# Side-chain swaps in a minibinder against a cyclophilin domain

The target is the cyclophilin-type domain of peptidyl-prolyl cis-trans isomerase-like 2 from Cryptococcus neoformans var. neoformans serotype D.

Target sequence: SKAYATITTNFGPLNVELHGDRAPKTVYNFVQLAKAGKYDNVVFHRLIPGFMVQGGDPTGTGRGGESYWGEPFRDEHGEKGAYKHDSRGVLSMANSGPRTNGSQFFFTFRPTPHLDGKHTVFGKLVGGEETLDKIERVNVRPGGDRPVRDIVIQGVTV

Starting binder sequence: SEAEERVRHQEAFLRELQGKLRALARQLRAEVAAGRNYDKTLRQIRTVLSIARFDLNTARTDEDMDPEEKQALMEALRELIAAVEEVIAEVQ

Predicted starting complex, target first:
């Protein structure tokens, strides 16, 4: 079934619909981490303008974050009717290969269909497009993708 | 057929990045020759680099792609990365 969340950032709110129908384990993971405060004061550590913005790592390094269960979990992108990276504002899981989902996620700035079947789409932006616009305009450090100005999840309400 | 579609999307996106690099490199060189500020163009070129690296990692960890297609895609992405780095080096 559908669920909704607000990711409140220092740039404004991101209102998302969560795809509990096609990615139930992934949505449960996100919701439980949010309720446990695991996304509070966590940055979006990687920003590629025109492509995506990634966050949800409590360490802020890009190498951390655990699932709610404390272990990597399966992908939900191979089932019939799985949602695709077909627009701006798609909410999807970051990973380091098959079955390595933890806590990190990203929002797309454009369609990225080459990621279909590789990353679990588990939601979409339904409000706060202006927040996503502001986030996209933050400059990144030369030689890397780290925002020069922190983009902070202040909290997630479900 | 779904596997074929995913490969097609990978190849199409790679061609898009290659085209974007060619256009941005031309723009950068014109800006340098004219003595104009090129900071924005350079940032856009660095963005191509970031996307190519993201996609190379995605390809590297793919367990389902045909091994020969995977190797060809990875090689093409490495070539793109090298080409981007060469363009960046022109202004340093």
């Amino acid at each position: 079934s559908k669920a909704y969340a607000t990711i409140t950032t220092n740039f404004g709110p991101l209102n998302v619909e969560l795809h509990g129908d096609r990615a139930p384990k992934t949505v449960y993971n996100f919701v439980q981490l949010a309720k446990a405060g695991k996304y509070d004061n966590v940055v979006f550590h990687r920003l590629i303008p025109g492509f995506m913005v990634q966050g949800g790592d409590p360490t802020g390094t890009g190498r951390g974050g655990e699932s709610y269960w404390g272990e990597p979990f399966r992908d939900e992108h191979g089932e019939k009717g799985a949602y695709k990276h077909d627009s701006r504002g798609v909410l999807s899981m970051a990973n380091s290969g098959p079955r390595t989902n933890g806590s990190q996620f990203f929002f797309t700035f454009r369609p990225t269909p080459h990621l279909d079947g590789k990353h679990t789409v588990f939601g979409k932006l339904v409000g706060g497009e202006e927040t996503l616009d502001k986030i996209e305009r933050v400059n990144v450090r030369p030689g890397g993708d780290r925002p020069v100005r922190d983009i902070v999840i202040q909290g997630v309400t479900v | 057929s779904e596997a074929e579609e995913r490969v097609r999307h990978q190849e199409a996106f790679l061609r898009e990045l290659q085209g974007k690099l060619r256009a941005l490199a031309r723009q950068l060189r014109a800006e340098v020759a004219a003595g104009r500020n090129y900071d924005k163009t350079l940032r856009q070129i660095r963005t191509v680099l970031s996307i190519a690296r993201f996609d190379l990692n995605t390809a590297r960890t793919d367990e389902d792609m045909d091994p020969e297609e995977k190797q060809a895609l990875m090689e093409a992405l490495r070539e793109l990365i090298a080409a981007v780095e060469e363009v960046i080096a022109e202004v340093q």

Every structure and outcome described here comes from computation, and none from measurement.

## The Phe51 and His114 patch of the target

Trial 1 takes the starting binder as its parent and makes the swaps p.Phe13His, p.Thr47Leu and p.Ile51Val. Binder Phe13 lies against target Phe51, Arg110 and His114, Thr47 grazes target Ile48 and Pro49, and Ile51 meets target Ile48 and Phe51. Introducing them is predicted to leave binding about the same, so the parent stays. His13 hydrogen-bonds to target His114, perhaps offsetting lost packing, while Leu47 rests on target Pro49 and Val51 keeps only target Phe51.

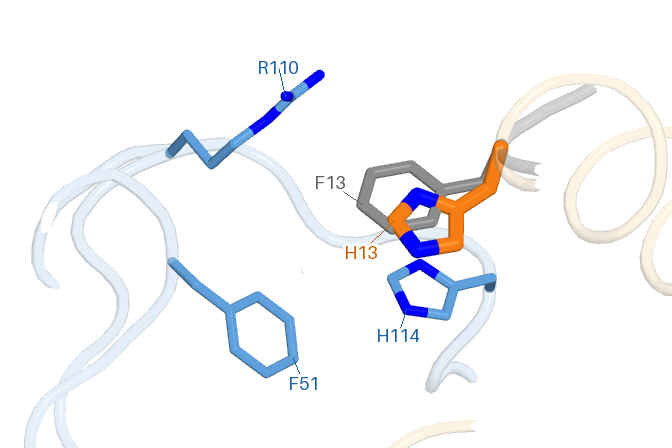
The p.Phe13His swap, old side chain gray and new orange, with target Phe51, Arg110 and His114 in blue. These views use one predicted model apiece and draw its polar contacts as dashes; the discussion ignores those that don't recur across predictions.

Trial 2 replaces the same helix 1 ring through p.Phe13Leu alone. Were the binder to take this on, the predicted result would be a large loss of binding. No reliable bound arrangement emerges, so contacts cannot explain why.

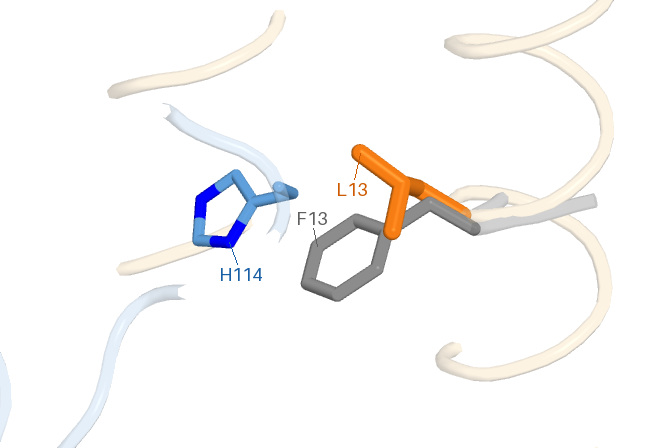
The p.Phe13Leu swap and target His114, with the old binder overlaid on the new pose.

## Around target Lys118

Trial 3 makes p.Asp62Tyr in a binder loop, where the aspartate forms a salt bridge with target Lys118. With this swap engineered in, the target is expected to find the binder a slightly tighter partner. Tyr62 leans on that lysine and hydrogen-bonds to the backbone of target Gly117, which may repay the lost charge pair. This becomes the parent.

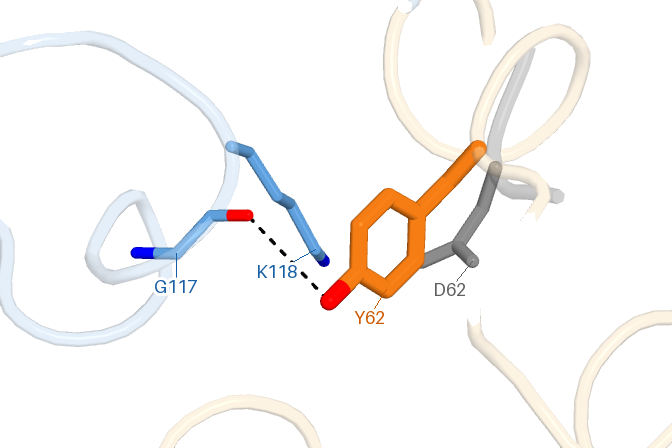
The p.Asp62Tyr swap beside target Gly117 and Lys118.

Trial 4, p.Thr58Asp, changes a helix 2 residue resting on target Lys118. There is reason to expect binding that is neither stronger nor weaker, and the parent stays. Asp58 only brushes target Asn95, Ser96 and Gly97: an acid placed near a lysine need not pair with it.

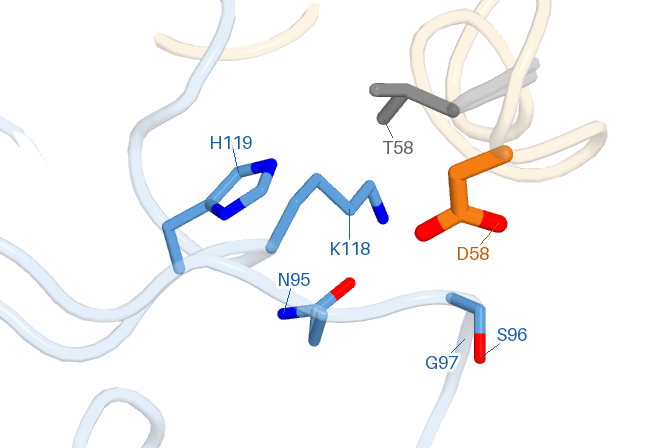
The p.Thr58Asp swap with target Asn95, Ser96, Gly97, Lys118 and His119.

## Binder helix 1 and its surroundings

Trial 5 combines p.Phe13Tyr, p.Asp64Glu and p.Glu86Ala. Only Phe13 has steady contacts, with target Phe51, Arg110 and His114. Introducing the three is predicted to lower binding sharply. Tyr13 hydrogen-bonds to the histidine but leaves the other two partners, and binder Glu16 loses its salt bridge to target Arg110. This trial alone cannot assign blame.

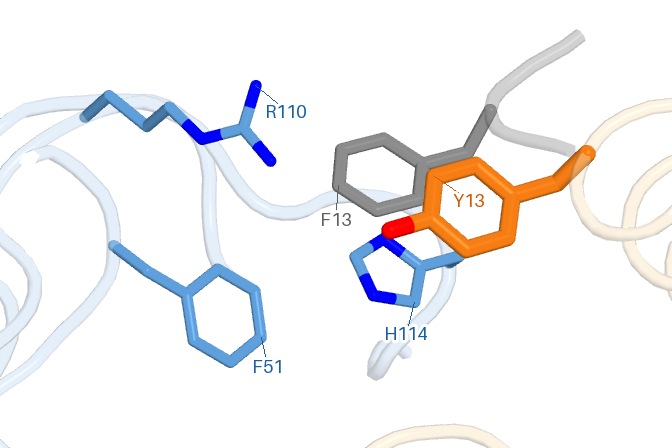
The p.Phe13Tyr swap facing target Phe51, Arg110 and His114.

Trial 6 makes p.His9Asn, p.Asn57Glu and p.Tyr62Asp. Binder His9 touches target Pro113, Asn57 has no steady partner, and Tyr62 meets target Gly117 and Lys118. Were the binder to adopt these, modelled binding would hardly change, so they are dropped. Asn9 hydrogen-bonds to the backbone of target Pro113, while Glu57 and Asp62 pair with target Arg46 and Lys118, respectively. Polar groups must shed water to pair, which may cancel the gain.

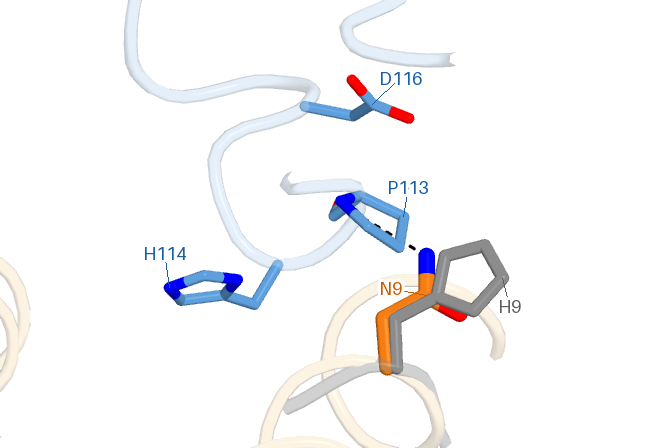
The p.His9Asn swap near target Pro113, His114 and Asp116.

Trial 7 isolates p.Phe13Tyr, adding a hydroxyl to the ring that touches target Phe51, Arg110 and His114. If it is engineered in, the target is predicted to find the binder a far looser partner. Tyr13 again keeps only the histidine, with a hydrogen bond, and binder Glu16 again loses its salt bridge. This swap could therefore account for trial 5 by itself.

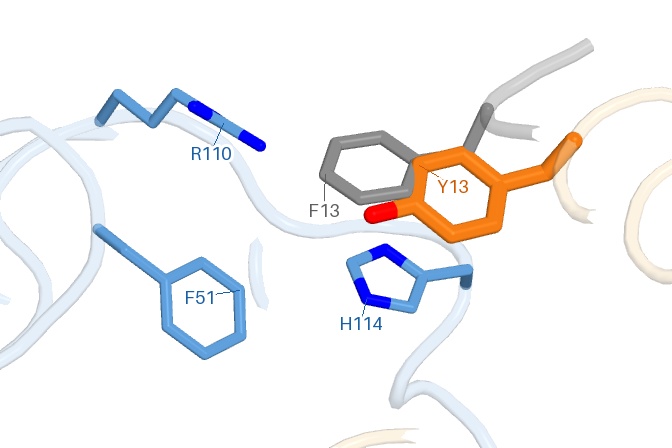
The lone p.Phe13Tyr swap with target Phe51, Arg110 and His114.

Trial 8 exchanges that same phenylalanine through p.Phe13Gln. There is reason to expect essentially unchanged binding, and the parent stays. Gln13 hydrogen-bonds to target Arg110 and His114, possibly compensating for the ring. Binder Glu16 loses its salt bridge here too, so that loss alone cannot explain the tyrosine result.

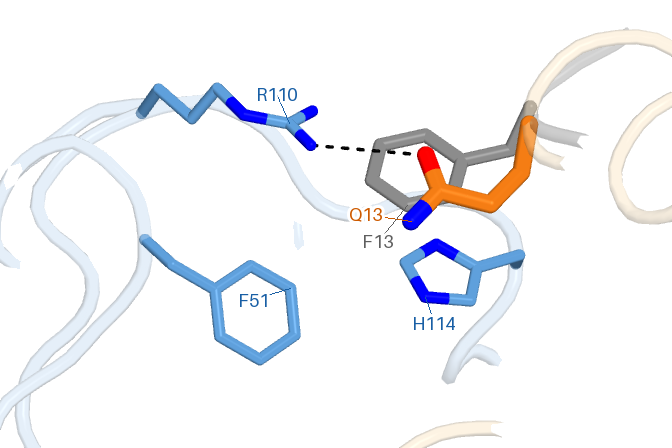
The p.Phe13Gln swap beside target Phe51, Arg110 and His114.

## The target stretch from His114 to His119

Trial 9 brings together p.Glu2Met, p.Phe13Tyr, p.Asp55Met and p.Thr58Asp. Binder Glu2 has no steady contact, Phe13 occupies its usual patch, Asp55 hydrogen-bonds to target His114, and Thr58 touches target Lys118. Introducing all four is predicted to raise binding slightly, and this becomes the parent.

Met2 reaches target Gly78 and Gly117, while Tyr13 and Met55 both lie against target His114. Asp58 now forms a salt bridge with target Lys118 and a hydrogen bond with target His119. Two of these swaps are neutral or harmful alone, so their effects appear to depend on the residues around them.

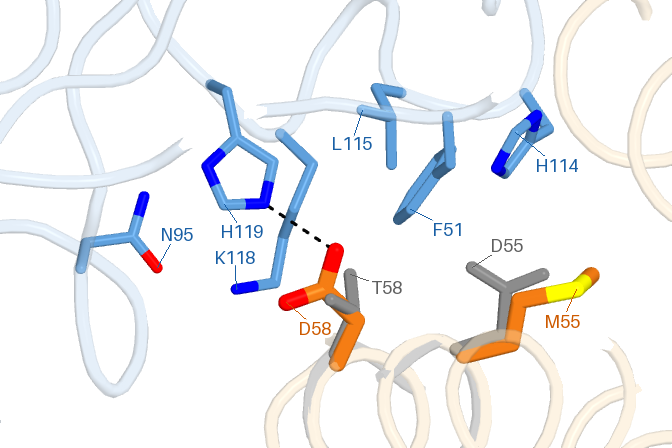
The p.Thr58Asp and p.Asp55Met swaps with target Phe51, His114, Lys118 and His119.

Trial 10 makes p.Met2Gln, p.Gln10His, p.Met55Asn and p.Asp58Asn. Binder Met2 touches target Gly78 and Gly117, Gln10 and Met55 touch target His114, and Asp58 holds target Lys118 and His119. Were the binder to take these on, the computed result would be a severe loss of binding. The binder cannot be placed with confidence. Removing the charge at 58 is one plausible cause, but no swap is isolated.

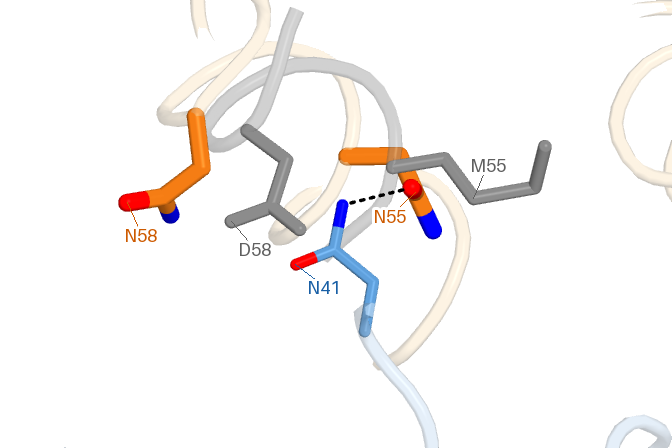
The p.Asp58Asn and p.Met55Asn swaps and target Asn41, with the old binder overlaid on the new pose.

Trial 11, p.Tyr13Phe, removes the hydroxyl from a ring now touching only target His114. With this swap, the target is expected to find the binder a looser partner. Phe13 regains target Phe51 and Arg110, but binder Arg6 loses its hydrogen bond to the backbone of target Gly117, and Asp58 stops packing against target Lys118. The preference seen in trial 7 has reversed, perhaps because position 55, which shares target His114, has changed.

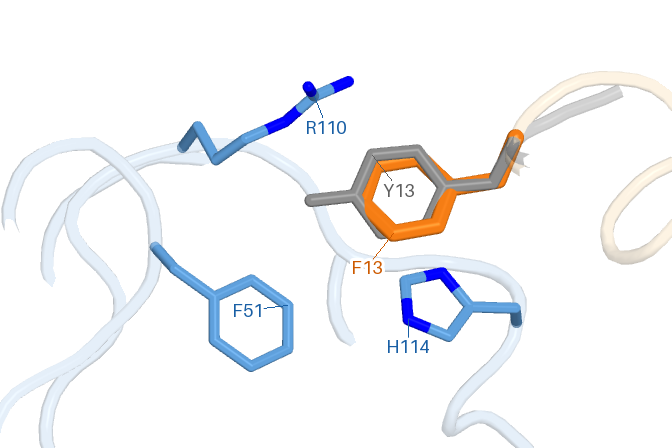
The p.Tyr13Phe swap with target Phe51, Arg110 and His114.

## Binder helix 2 and the following loop

Trial 12 makes p.Glu63Gln, where the glutamate rests on target Pro98 and forms a salt bridge with target Arg99. There is reason to expect weaker binding. Gln63 merely skims the proline, and the bridge disappears, as does the one between binder Asp58 and target Lys118. Glutamine is close to glutamate in size, so charge is probably what matters.

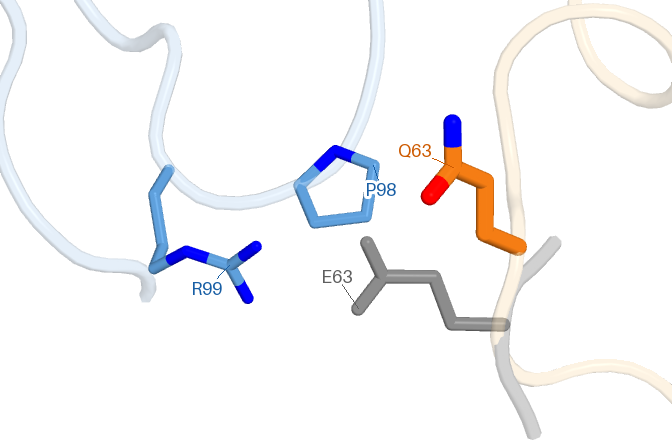
The p.Glu63Gln swap beside target Pro98 and Arg99.

Trial 13, p.Asp58Tyr, replaces the acid that engages target Lys118 and His119. Introducing it is predicted to lower binding greatly. There is no dependable pose to inspect, but a bulky neutral ring plausibly fits poorly where a small side chain sat.

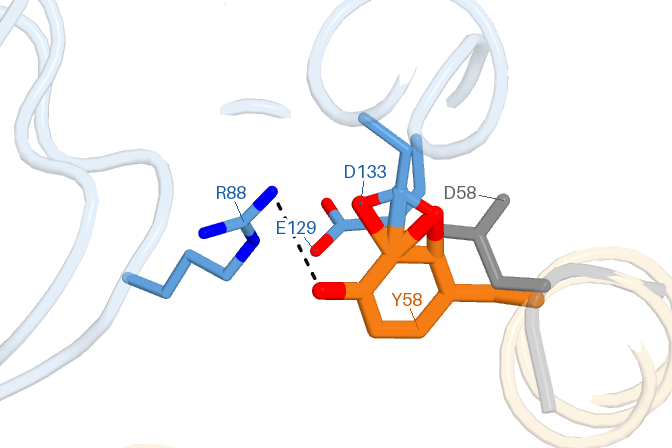
The p.Asp58Tyr swap and target Arg88, Glu129 and Asp133, with the old binder overlaid on the new pose.

Trial 14, p.Phe54Trp, enlarges a ring nestled among target Arg46, Phe51, Met52 and Leu115. Were the binder to accept it, the predicted result would be a loss of binding. Trp54 adds target Ile48 and His119 but gives up target Met52, and binder Met55 parts from target His114. The larger ring may displace its neighbours, so touching more residues need not mean a better fit.

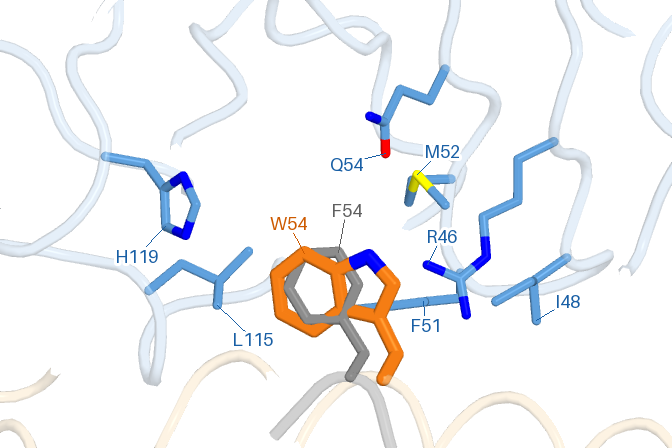
The p.Phe54Trp swap among target Arg46, Ile48, Phe51, Met52, Leu115 and His119.

## Both binder helices around target Pro113 and His114

Trial 15 combines p.His9Asn, p.Met55Asn, p.Met65Leu and p.Ala83Ser. Binder His9 touches target Pro113 and His114, Met55 touches the latter, and the other two have no steady contact. If these are engineered in, the target is expected to find the binder much the same partner, so the parent stays. Asn9 hydrogen-bonds to the proline's backbone and Asn55 to the histidine. Asn55 thus seems unlikely to explain trial 10 alone.

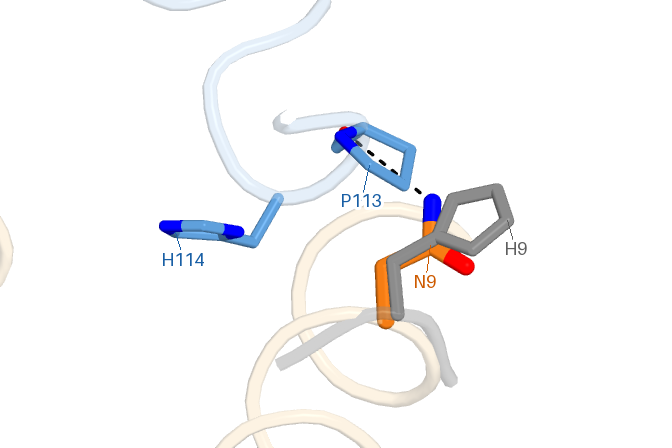
The p.His9Asn swap beside target Pro113 and His114.

Trial 16 makes p.Glu5Asp, p.Gln10His and p.Phe54Leu. Binder Glu5 pairs with target Lys84, Gln10 touches target His114, and Phe54 fills its largely hydrophobic pocket. There is reason to expect much weaker binding. No trustworthy complex results. Leucine may underfill the pocket, but His10 also appears in trial 10, so the cause remains open.

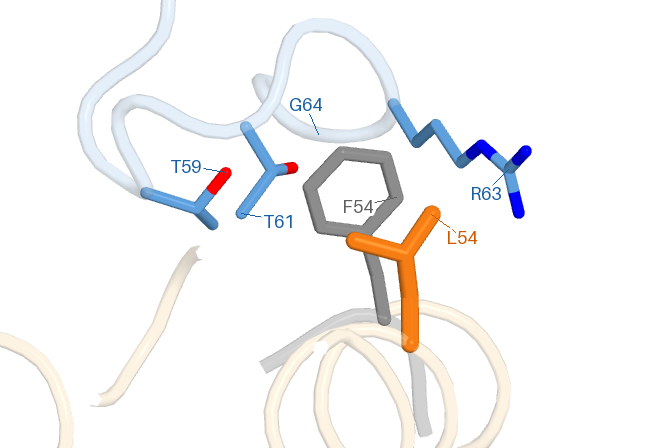
The p.Phe54Leu swap and target Thr59, Thr61, Arg63 and Gly64, with the old binder overlaid on the new pose.

Trial 17 makes p.His9Ala, p.Gln10Ala and p.Tyr62Asp. Binder His9 meets target Pro113 and His114, Gln10 meets the latter, and Tyr62 lies on target Lys118. Introducing them is predicted to raise binding, and this becomes the parent.

Ala9 and Asp62 keep those partners, while Ala10 hardly reaches the histidine. Binder Arg6 gains target Lys118 and a hydrogen bond to the backbone of target Asp116, and Tyr13 gains target Phe51. Small, helix-favoring alanines may let helix 1 settle closer, though the three swaps share the credit.

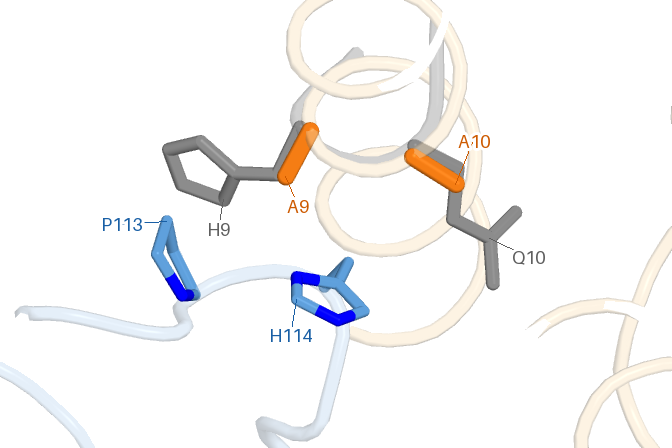
The p.His9Ala and p.Gln10Ala swaps facing target Pro113 and His114.

Trial 18 makes p.Leu21Phe, p.Met55Ile, p.Asp58Glu and p.Asp64Glu. Binder Leu21 and Asp64 lack steady contacts, Met55 touches target His114, and Asp58 holds target Lys118 and His119. Were the binder to take these on, predicted binding would be about the same, so the parent stays. Ile55 only grazes its partner, but Glu58 preserves the salt bridge and the hydrogen bond to target His119, suggesting that either acid can serve.

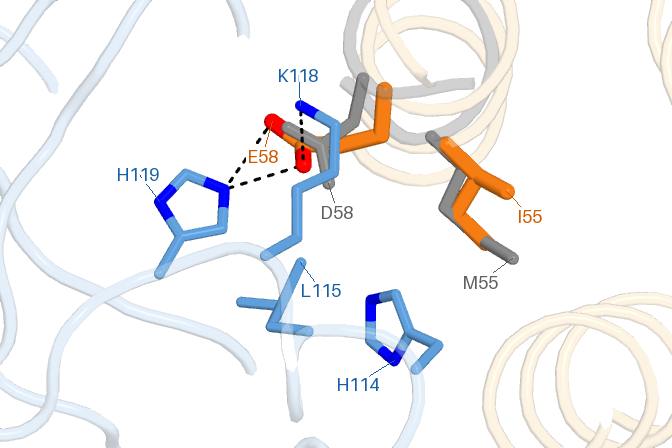
The p.Asp58Glu and p.Met55Ile swaps with target His114, Leu115, Lys118 and His119.

## The whole interface

The best design overall comes from trial 17. It is predicted to bind far better than the start, with a confidently modelled interface. It carries p.Glu2Met, p.His9Ala, p.Gln10Ala, p.Phe13Tyr, p.Asp55Met and p.Thr58Asp, with position 62 back at aspartate.

Final binder sequence: SMAEERVRAAEAYLRELQGKLRALARQLRAEVAAGRNYDKTLRQIRTVLSIARFMLNDARTDEDMDPEEKQALMEALRELIAAVEEVIAEVQ

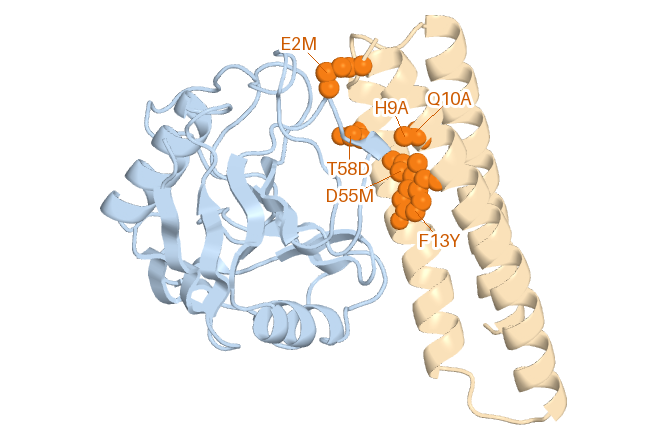
The final complex, target pale blue and binder pale orange, with side chains that differ from the start as orange spheres.

The predictions favor a hydrophobic centre, with binder Phe54 among target Arg46, Phe51, Met52 and Leu115, and binder Ile51 against target Ile48 and Phe51. Beside it they favor acids: aspartate or glutamate at 58 for target Lys118 and His119, and glutamate at 63 for target Arg99.

On helix 1 they favor alanines at 9 and 10, tested only together with Asp62, in an arrangement where binder Arg6 reaches the backbone of target Asp116 and Gly117. Position 13 depends on context: tyrosine is preferred to phenylalanine alongside binder Met2, Met55 and Asp58, but fares far worse without that set. Position 55 appears more tolerant, accepting asparagine or isoleucine in combined swaps.

The predictions disfavor leucine at 13, tryptophan at 54, tyrosine at 58 and neutral glutamine at 63. Both combinations containing histidine at 10 also fare badly, though its own part is unresolved.